Editing a minibinder against a LexA repressor DNA-binding domain protein

The target is a LexA repressor DNA-binding domain-containing protein from Bacteroidota, and the sequence used here may be just one domain of it. The binding site is a largely helical surface bordered by loops, with a mix of hydrophobic, polar and charged side chains. All structures and binding effects described here are computed, and none is measured.

Target sequence: MRLASGNRRFRQSHVSLYSAILMYHDRASCQNPFRVSRRELMKHSAIRSYATYHKCMGELIANGLIEYEPSYHPNLASRVTLLNNNGEL

Starting binder, an 88-residue minibinder with three helices: SVDDIKAEIIKKVIEEADKENDSKDDDDFLTVYRKFFAKKFKKVLKELAKLAKEKGDEKLLKEVERLYKFYKKLLKALKKLAKLNKKS

Backbone model:
């Protein structure tokens, strides 16, 4: 079965993004799900391209590291679930 | 802020790991990064804890405890990433 991502090798951008997600999870008192915006994650991961951000985020999702619920509401950040030891809740 | 400190340390450790791994596979980057992160972050936390104890600074001690918890969480997460890279 082929996932949306064709490459599962994690690079520097994946480490930066995952680290930023962990930072915001810690800021949310380790609650799942928690809200964090794309702007916040890109700022603290130093990813400057939306295309790179989207690719890295998709690969983290595909490998069971996070779940991501986009928000279409302009004033409401997306919800992220940080998955623990087995790739599930 | 504590969040800014976390981001700065992570940024510096990534930069140092990247220099050490400039001709190696991406899998080697995670191995090098984990080693530098474990050493550098731990050293910073020890120095901050020592300073806070010497000055009796309770606020700094609490911030060091929060940073230490984050450090342990991030180490576990990096181990998970390294395992996934080796499987692929």
């Amino acid at each position: 079965m082929r996932l949306a991502s064709g490459n599962r090798r994690f690079r520097q951008s994946h480490v930066s993004l995952y680290s930023a997600i962990l930072m915001y999870h810690d800021r949310a008192s380790c609650q799942n799900p928690f809200r964090v915006s794309r702007r916040e994650l890109m700022k603290h991961s130093a990813i400057r391209s939306y295309a790179t951000y989207h690719k890295c985020m998709g690969e983290l999702i595909a490998n069971g590291l996070i779940e991501y619920e986009p928000s279409y509401h302009p004033n409401l950040a997306s919800r992220v679930t940080l998955l623990n030891n087995n790739g599930e809740l | 802020s504590v969040d800014d400190i976390k981001a700065e340390i992570i940024k510096k450790v990534i930069e140092e790991a990247d220099k050490e791994n400039d001709s190696k596979d991406d899998d080697d980057f995670l191995t090098v990064y984990r080693k530098f992160f474990a050493k550098k972050f731990k050293k910073v936390l020890k120095e901050l804890a020592k300073l806070a104890k010497e000055k009796g600074d309770e606020k700094l001690l609490k911030e060091v405890e929060r940073l230490y918890k984050f450090y342990k969480k991030l180490l576990k997460a990096l181990k998970k990433l390294a395992k996934l890279n080796k499987k692929s």

In the starting model, the binder's first helix lies against target Gln12, Ser16, Ser19 and Met23. Its second meets the target's Arg9–Val15 stretch, and its third runs from target Asp26 past Leu22 and Tyr18 to Phe10. Every edit is to the binder, and each mutant is made from and compared with the current lead, initially this design.

Say we put Phe70→His + Leu81→Met + Asn85→Tyr into the binder: gain, loss or no real change? A predicted loss. In the third helix, His70 gains a hydrogen bond to target Ser19 but leaves target Asp26, while Met81 trades target Val15 for Leu65. Tyr85 gives up asparagine's hydrogen bond to the backbone of target Phe10. Losing that bond may matter, though the edits can't be judged separately.

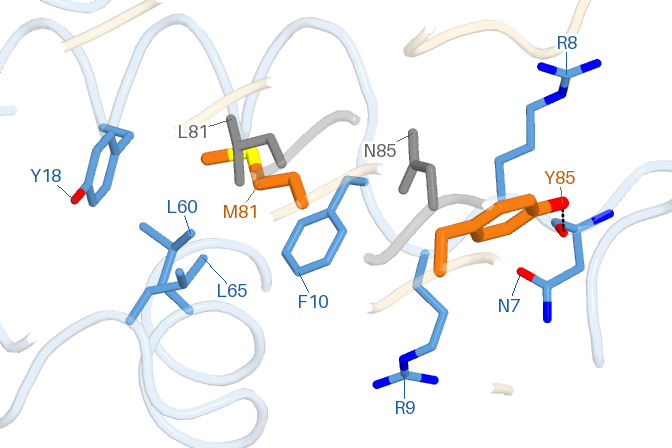
Leu81→Met and Asn85→Tyr near target Arg9, Phe10 and Tyr18, with old side chains gray, new ones orange and target residues blue. Here and below, any dashes link polar atoms that lie close in one sampled model; some don't hold up in repeat predictions, and the text doesn't count them.

Is Asp27→Tyr + Phe70→Tyr + Asn85→Ile expected to raise or lower affinity? It is expected to lower it sharply. The mutant can't be placed reliably on the target, so its contacts are unknown. The edits remove the groups that formed a salt bridge with target Arg9 and a hydrogen bond to target Phe10, and add a hydroxyl to a ring that sat against target Leu22 and Met23. Any of these could contribute.

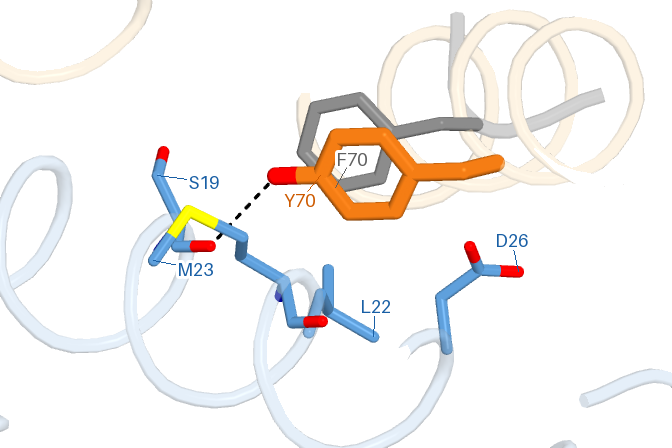
Phe70→Tyr with target Ser19, Leu22, Met23 and Asp26.

What would you expect from Asp27→Thr alone? Roughly unchanged binding, by prediction, so the current lead stays. This second-helix position loses its salt bridge with target Arg9, and threonine finds no lasting partner. The bridge seems to be worth little, perhaps because water competes well for exposed charges.

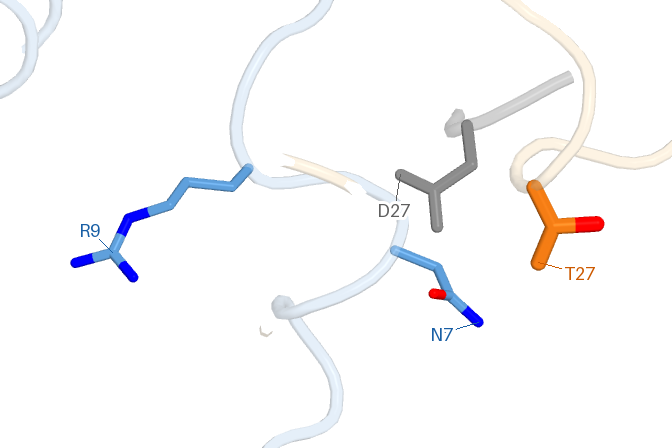
Asp27→Thr with target Asn7 and Arg9.

Would you keep Leu78→His or drop it? Keep it: predicted binding improves, and this becomes the current lead. The leucine, in the third helix, only grazed target Val15. Histidine forms a hydrogen bond with target Ser19, and binder Leu74 picks up target Leu22. The likely benefit is that an underused side chain now gives the serine's hydroxyl a polar partner.

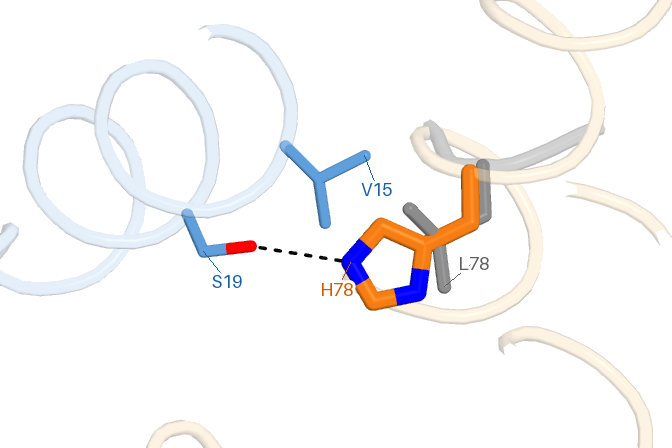
Leu78→His with target Val15 and Ser19.

Is Leu74→Ile + Ala77→Val + Leu84→Met a good idea or a bad one? A bad one, with a steep drop in predicted affinity. Ile74 still touches target Ser19 and Leu22, Val77 adds target Leu22 to Tyr18, and Met84 keeps target Phe10 and Leu65. These contacts don't explain the drop. Isoleucine and valine branch close to the backbone and may fit this third-helix stretch poorly.

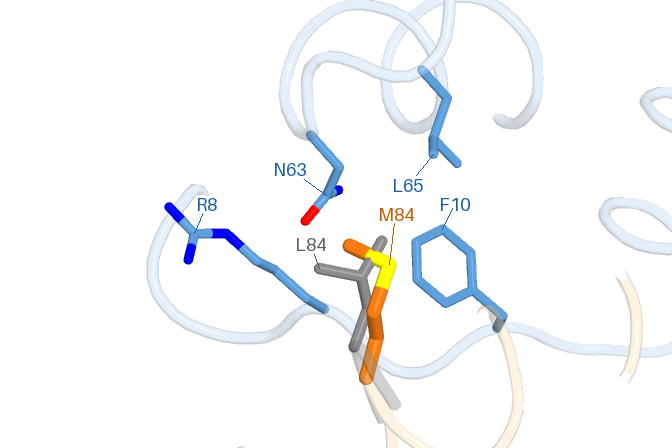
Leu84→Met with target Phe10, Asn63 and Leu65.

Suppose we make Lys76→Leu + Leu81→Gly + Lys87→Leu: does binding gain, lose or hold? It loses heavily in the prediction, and no dependable bound arrangement emerges. Neither lysine had a regular partner on the target, whereas binder Leu81 nestled among target Phe10, Val15 and Tyr18. Glycine is the natural suspect, since it would empty that hydrophobic space and tends to loosen helices.

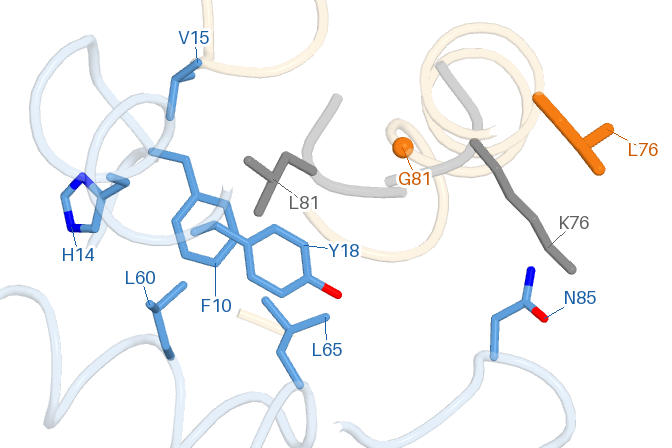
Leu81→Gly and Lys76→Leu laid onto the earlier design's pose, with target Phe10, Val15, Tyr18 and Asn85.

Should Arg66→Phe + Ala77→Lys + Leu81→Val enhance or reduce affinity? The expectation is a large reduction, again with no trustworthy model of the complex. Binder Arg66 only brushed target Asp26, so the other edits look more disruptive. Lysine brings length and charge to where alanine met target Tyr18, and valine has less reach than leucine toward target Phe10.

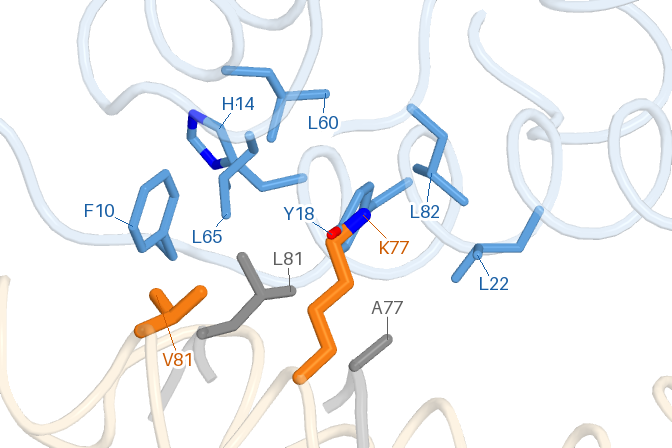
Leu81→Val and Ala77→Lys laid onto the earlier design's pose, with target Phe10, Tyr18 and Leu22.

What would you expect if we tried Lys6→Tyr + Tyr33→Met + Lys76→Asn? Weaker binding, says the model. In the first helix, Tyr6 stays against target Met23 and replaces a salt bridge to target Asp26 with a hydrogen bond, while binder Arg66 takes up a bridge to that aspartate. Met33 keeps target Val15, and position 76 remains unengaged. With so much preserved, the cause is unclear.

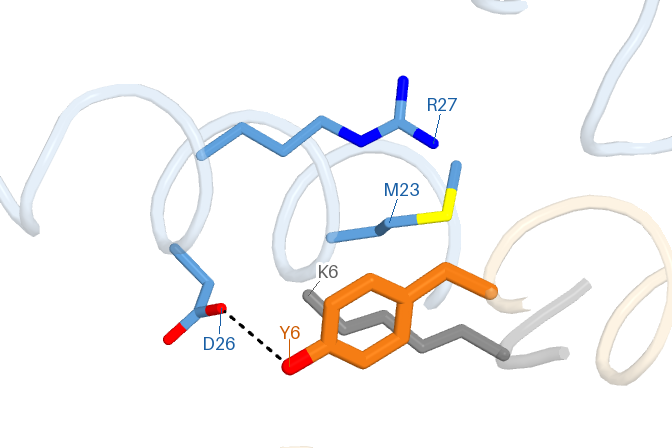
Lys6→Tyr with target Met23, Asp26 and Arg27.

Is Lys80→Ile + Lys86→Ala one to keep or drop? One to keep, as computed binding strengthens, and it takes over as the current lead. Lys80 lay against target Leu65, but isoleucine meets Asn85, Glu88 and Leu89 in the target's tail. Binder Lys83 also gains a salt bridge with target Glu88. Position 86 has no stable contact either way, so engaging the tail is the likelier explanation.

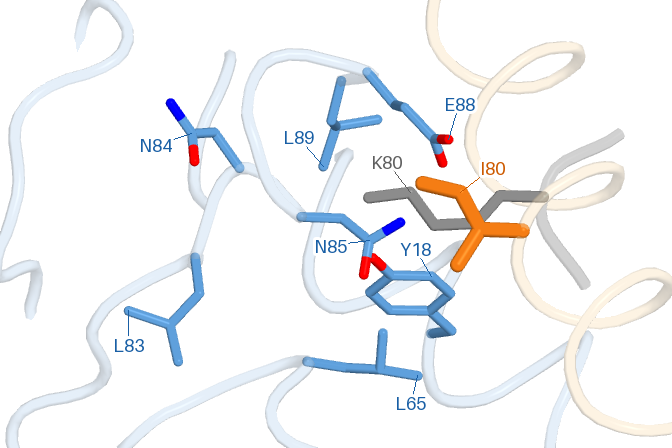
Lys80→Ile with target Leu65, Asn85, Glu88 and Leu89.

How about Asp3→Asn + Lys6→Ile + Leu84→Met, good idea or bad? Good: predicted affinity rises a great deal, making this the current lead. Position 3 moves from target Arg27 to Met23 and His44, and binder Asp4 gains a hydrogen bond to that histidine. Ile6 exchanges the salt bridge with target Asp26 for hydrophobic contact with Met23. Met84 keeps target Phe10 and Leu65 but leaves Asn63. The first helix's new seating plausibly drives the gain, although no edit is isolated.

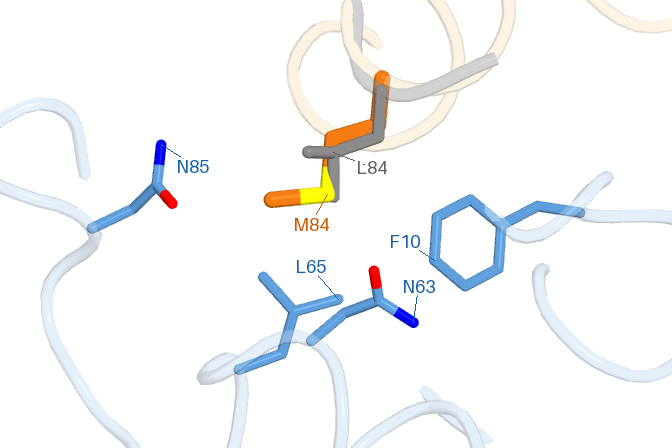
Leu84→Met with target Phe10, Asn63, Leu65 and Asn85.

Say we engineer in Ala7→Pro + Ile10→Leu + Met84→Leu: gain, loss or neither? A large predicted loss. Pro7 adds target Met23 to His44, Leu10 sits closer against target Ser19 and Met23, and Leu84 keeps methionine's partners. However, binder Asn3 loses target Met23 and His44, and binder Asp4 loses its hydrogen bond. Proline has no backbone NH and may distort the start of the helix.

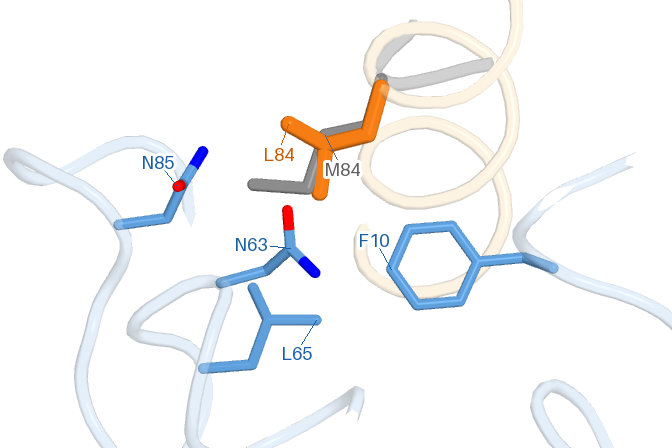
Met84→Leu with target Phe10, Asn63, Leu65 and Asn85.

Is Asp18→Glu + Lys73→Glu expected to enhance or reduce affinity? To reduce it. Glu18 preserves the first helix's hydrogen bond with target Gln12. Lys73 rested against target Leu22 and Leu89, but glutamate only skims Leu22, and binder Ile80 and Lys83 both lose target Glu88. A shorter, negative side chain may cover those leucines less well and repel the acidic tail.

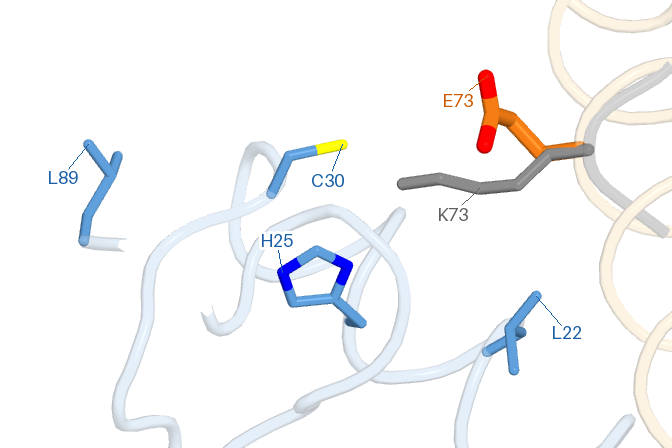
Lys73→Glu with target Leu22, His25 and Leu89.

What would you expect from Ile6→Leu + Phe29→Tyr + Ile80→Val? Much weaker predicted binding. Leu6 keeps target Met23 and the second helix's Tyr29 keeps target Gln12, but the smaller Val80 loses target Asn85 and Glu88. The hydrogen bonds from binder Asp4 to target His44 and binder Asp18 to target Gln12 also vanish. A new salt bridge between binder Asp26 and target Arg11 apparently can't compensate.

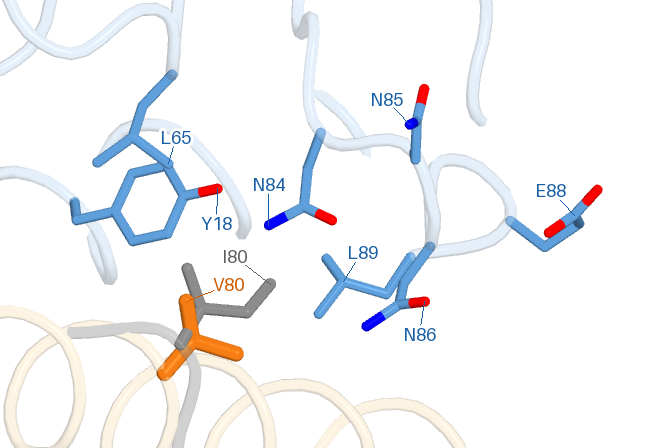
Ile80→Val with target Asn84, Asn85, Glu88 and Leu89.

Would you keep or drop Ala7→Ser + Ala77→Arg? Drop it, because modelled binding suffers. Ser7 adds a hydrogen bond to the backbone of target His44. Arg77 bonds to target Tyr18 and the backbone of target Leu83, and reaches target Leu82 and Leu89, while binder Lys73 loses target Leu22. The richer contacts don't account for the result, though drawing a charge out of water and among leucines could be costly.

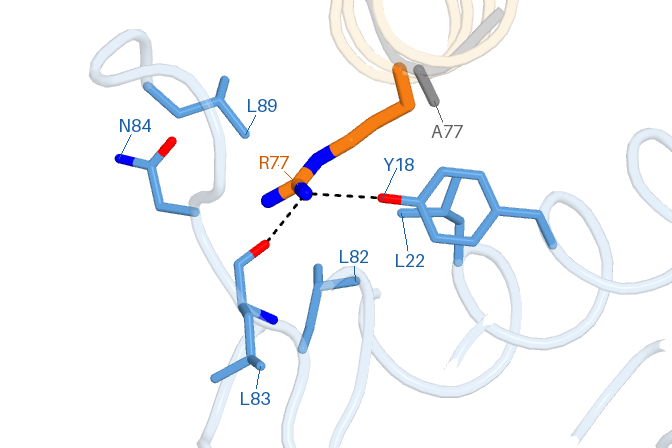
Ala77→Arg with target Tyr18, Leu22, Leu82, Leu83 and Leu89.

And Phe29→Leu + Leu81→Ile, good idea or bad? Bad, with predicted affinity falling a long way. Leu29 hardly reaches target Gln12, which the aromatic ring lay against. Ile81 retains target Phe10, Val15 and Tyr18, though its different branching may alter the fit. Further off, binder Ile14 loses target Gln12, and binder Asn3 and Asp4 lose target His44, suggesting that the whole binder shifts.

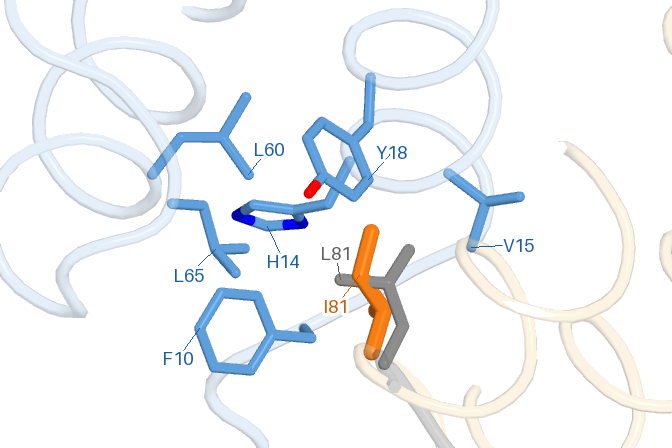
Leu81→Ile with target Phe10, Val15, Tyr18 and Leu65.

Say we make just Ile14→Asn: gain, loss or no real change? A large loss in computed binding. This first-helix isoleucine lay against target Gln12. Asparagine stays there and forms hydrogen bonds involving target Gln12, Ser16 and the backbone of Ser45, yet binder Asn3 and Asp4 let go of target His44. The position seems to need hydrophobic bulk, perhaps to keep the helix seated, and new hydrogen bonds are no substitute.

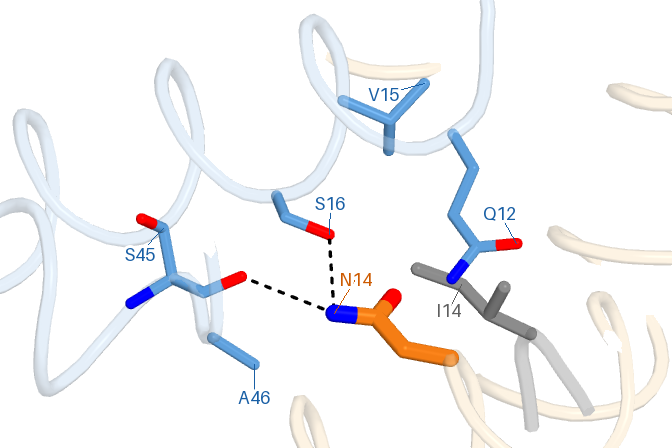
Ile14→Asn with target Gln12, Ser16 and Ser45.

Should Ile14→Thr + Phe29→Thr + Asn85→Ile raise or lower affinity? The prediction is far lower affinity. Thr14 makes a backbone hydrogen bond with target Gln12 and touches target Ala46, while Thr29 still meets Gln12. Ile85 stays beside target Phe10 but can't bond to its backbone, and binder Asn3 and Asp4 again lose target His44. This fits a need for hydrophobic bulk at position 14, though the other edits may share the blame.

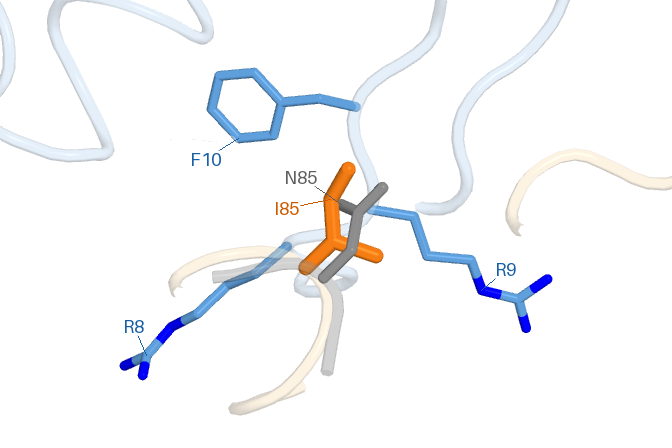
Asn85→Ile with target Arg8, Arg9 and Phe10.

What would you expect if we applied Ala77→Ile + Ile80→Thr? Weaker binding is predicted. Ile77 meets the same target Tyr18 and Leu22 as alanine, while binder Lys73 loses Leu22, possibly through crowding. Thr80 leaves target Asn85 and Glu88, and binder Lys83 loses its salt bridge. As with valine, a smaller side chain at position 80 seems to hold the tail less well.

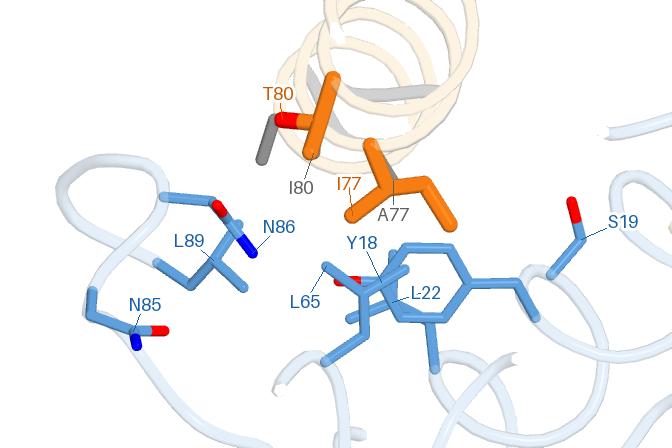
Ala77→Ile and Ile80→Thr with target Tyr18, Leu22, Leu65 and Asn85.

The best design overall therefore carries Asp3→Asn + Lys6→Ile + Leu78→His + Lys80→Ile + Leu84→Met + Lys86→Ala. It is predicted to bind far better than the start, and its interface is modelled with confidence.

Final binder: SVNDIIAEIIKKVIEEADKENDSKDDDDFLTVYRKFFAKKFKKVLKELAKLAKEKGDEKLLKEVERLYKFYKKLLKAHKILAKMNAKS

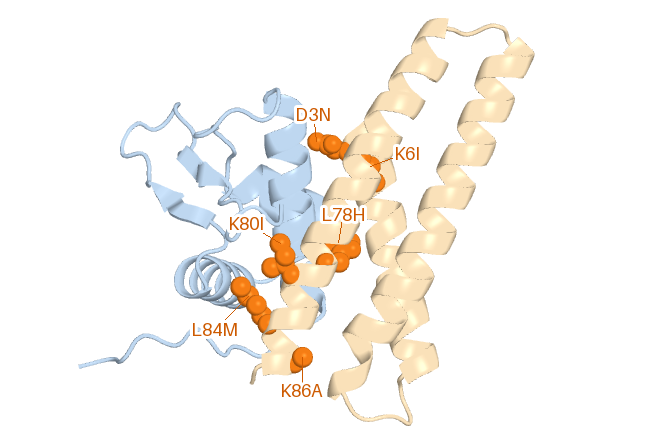
The whole final complex, with the target pale blue, the binder pale orange and side chains that differ from the start as orange spheres.

So what does this target want? Along the binder's third helix, the predictions favor hydrophobic cover: Phe70 over target Leu22 and Met23, Leu74 beside Leu22, Leu81 among target Phe10, Val15 and Tyr18, and Met84 against Phe10 and Leu65. They favor a small alanine at 77, with Lys73, Ile80 and Lys83 engaging the target's tail. Polar partners suit particular spots, with binder His78 at target Ser19 and binder Asn85 at the backbone of target Phe10.

In the first two helices, the predictions favor Asn3, Asp4 and Ile6 against target Met23 and His44, and bulky, nonpolar Ile14 and Phe29 against target Gln12. The salt bridge from binder Asp27 looks dispensable. They argue against a polar residue at 14, proline at 7, negative charge at 73, enlarging 77, shrinking 80 or replacing Leu81. Only the edits at 14, 27 and 78 were tested alone, so the other preferences are less certain. Extra hydrogen bonds do not reliably improve predicted binding, and every mutant that loses the bond between binder Asp4 and target His44 fares far worse.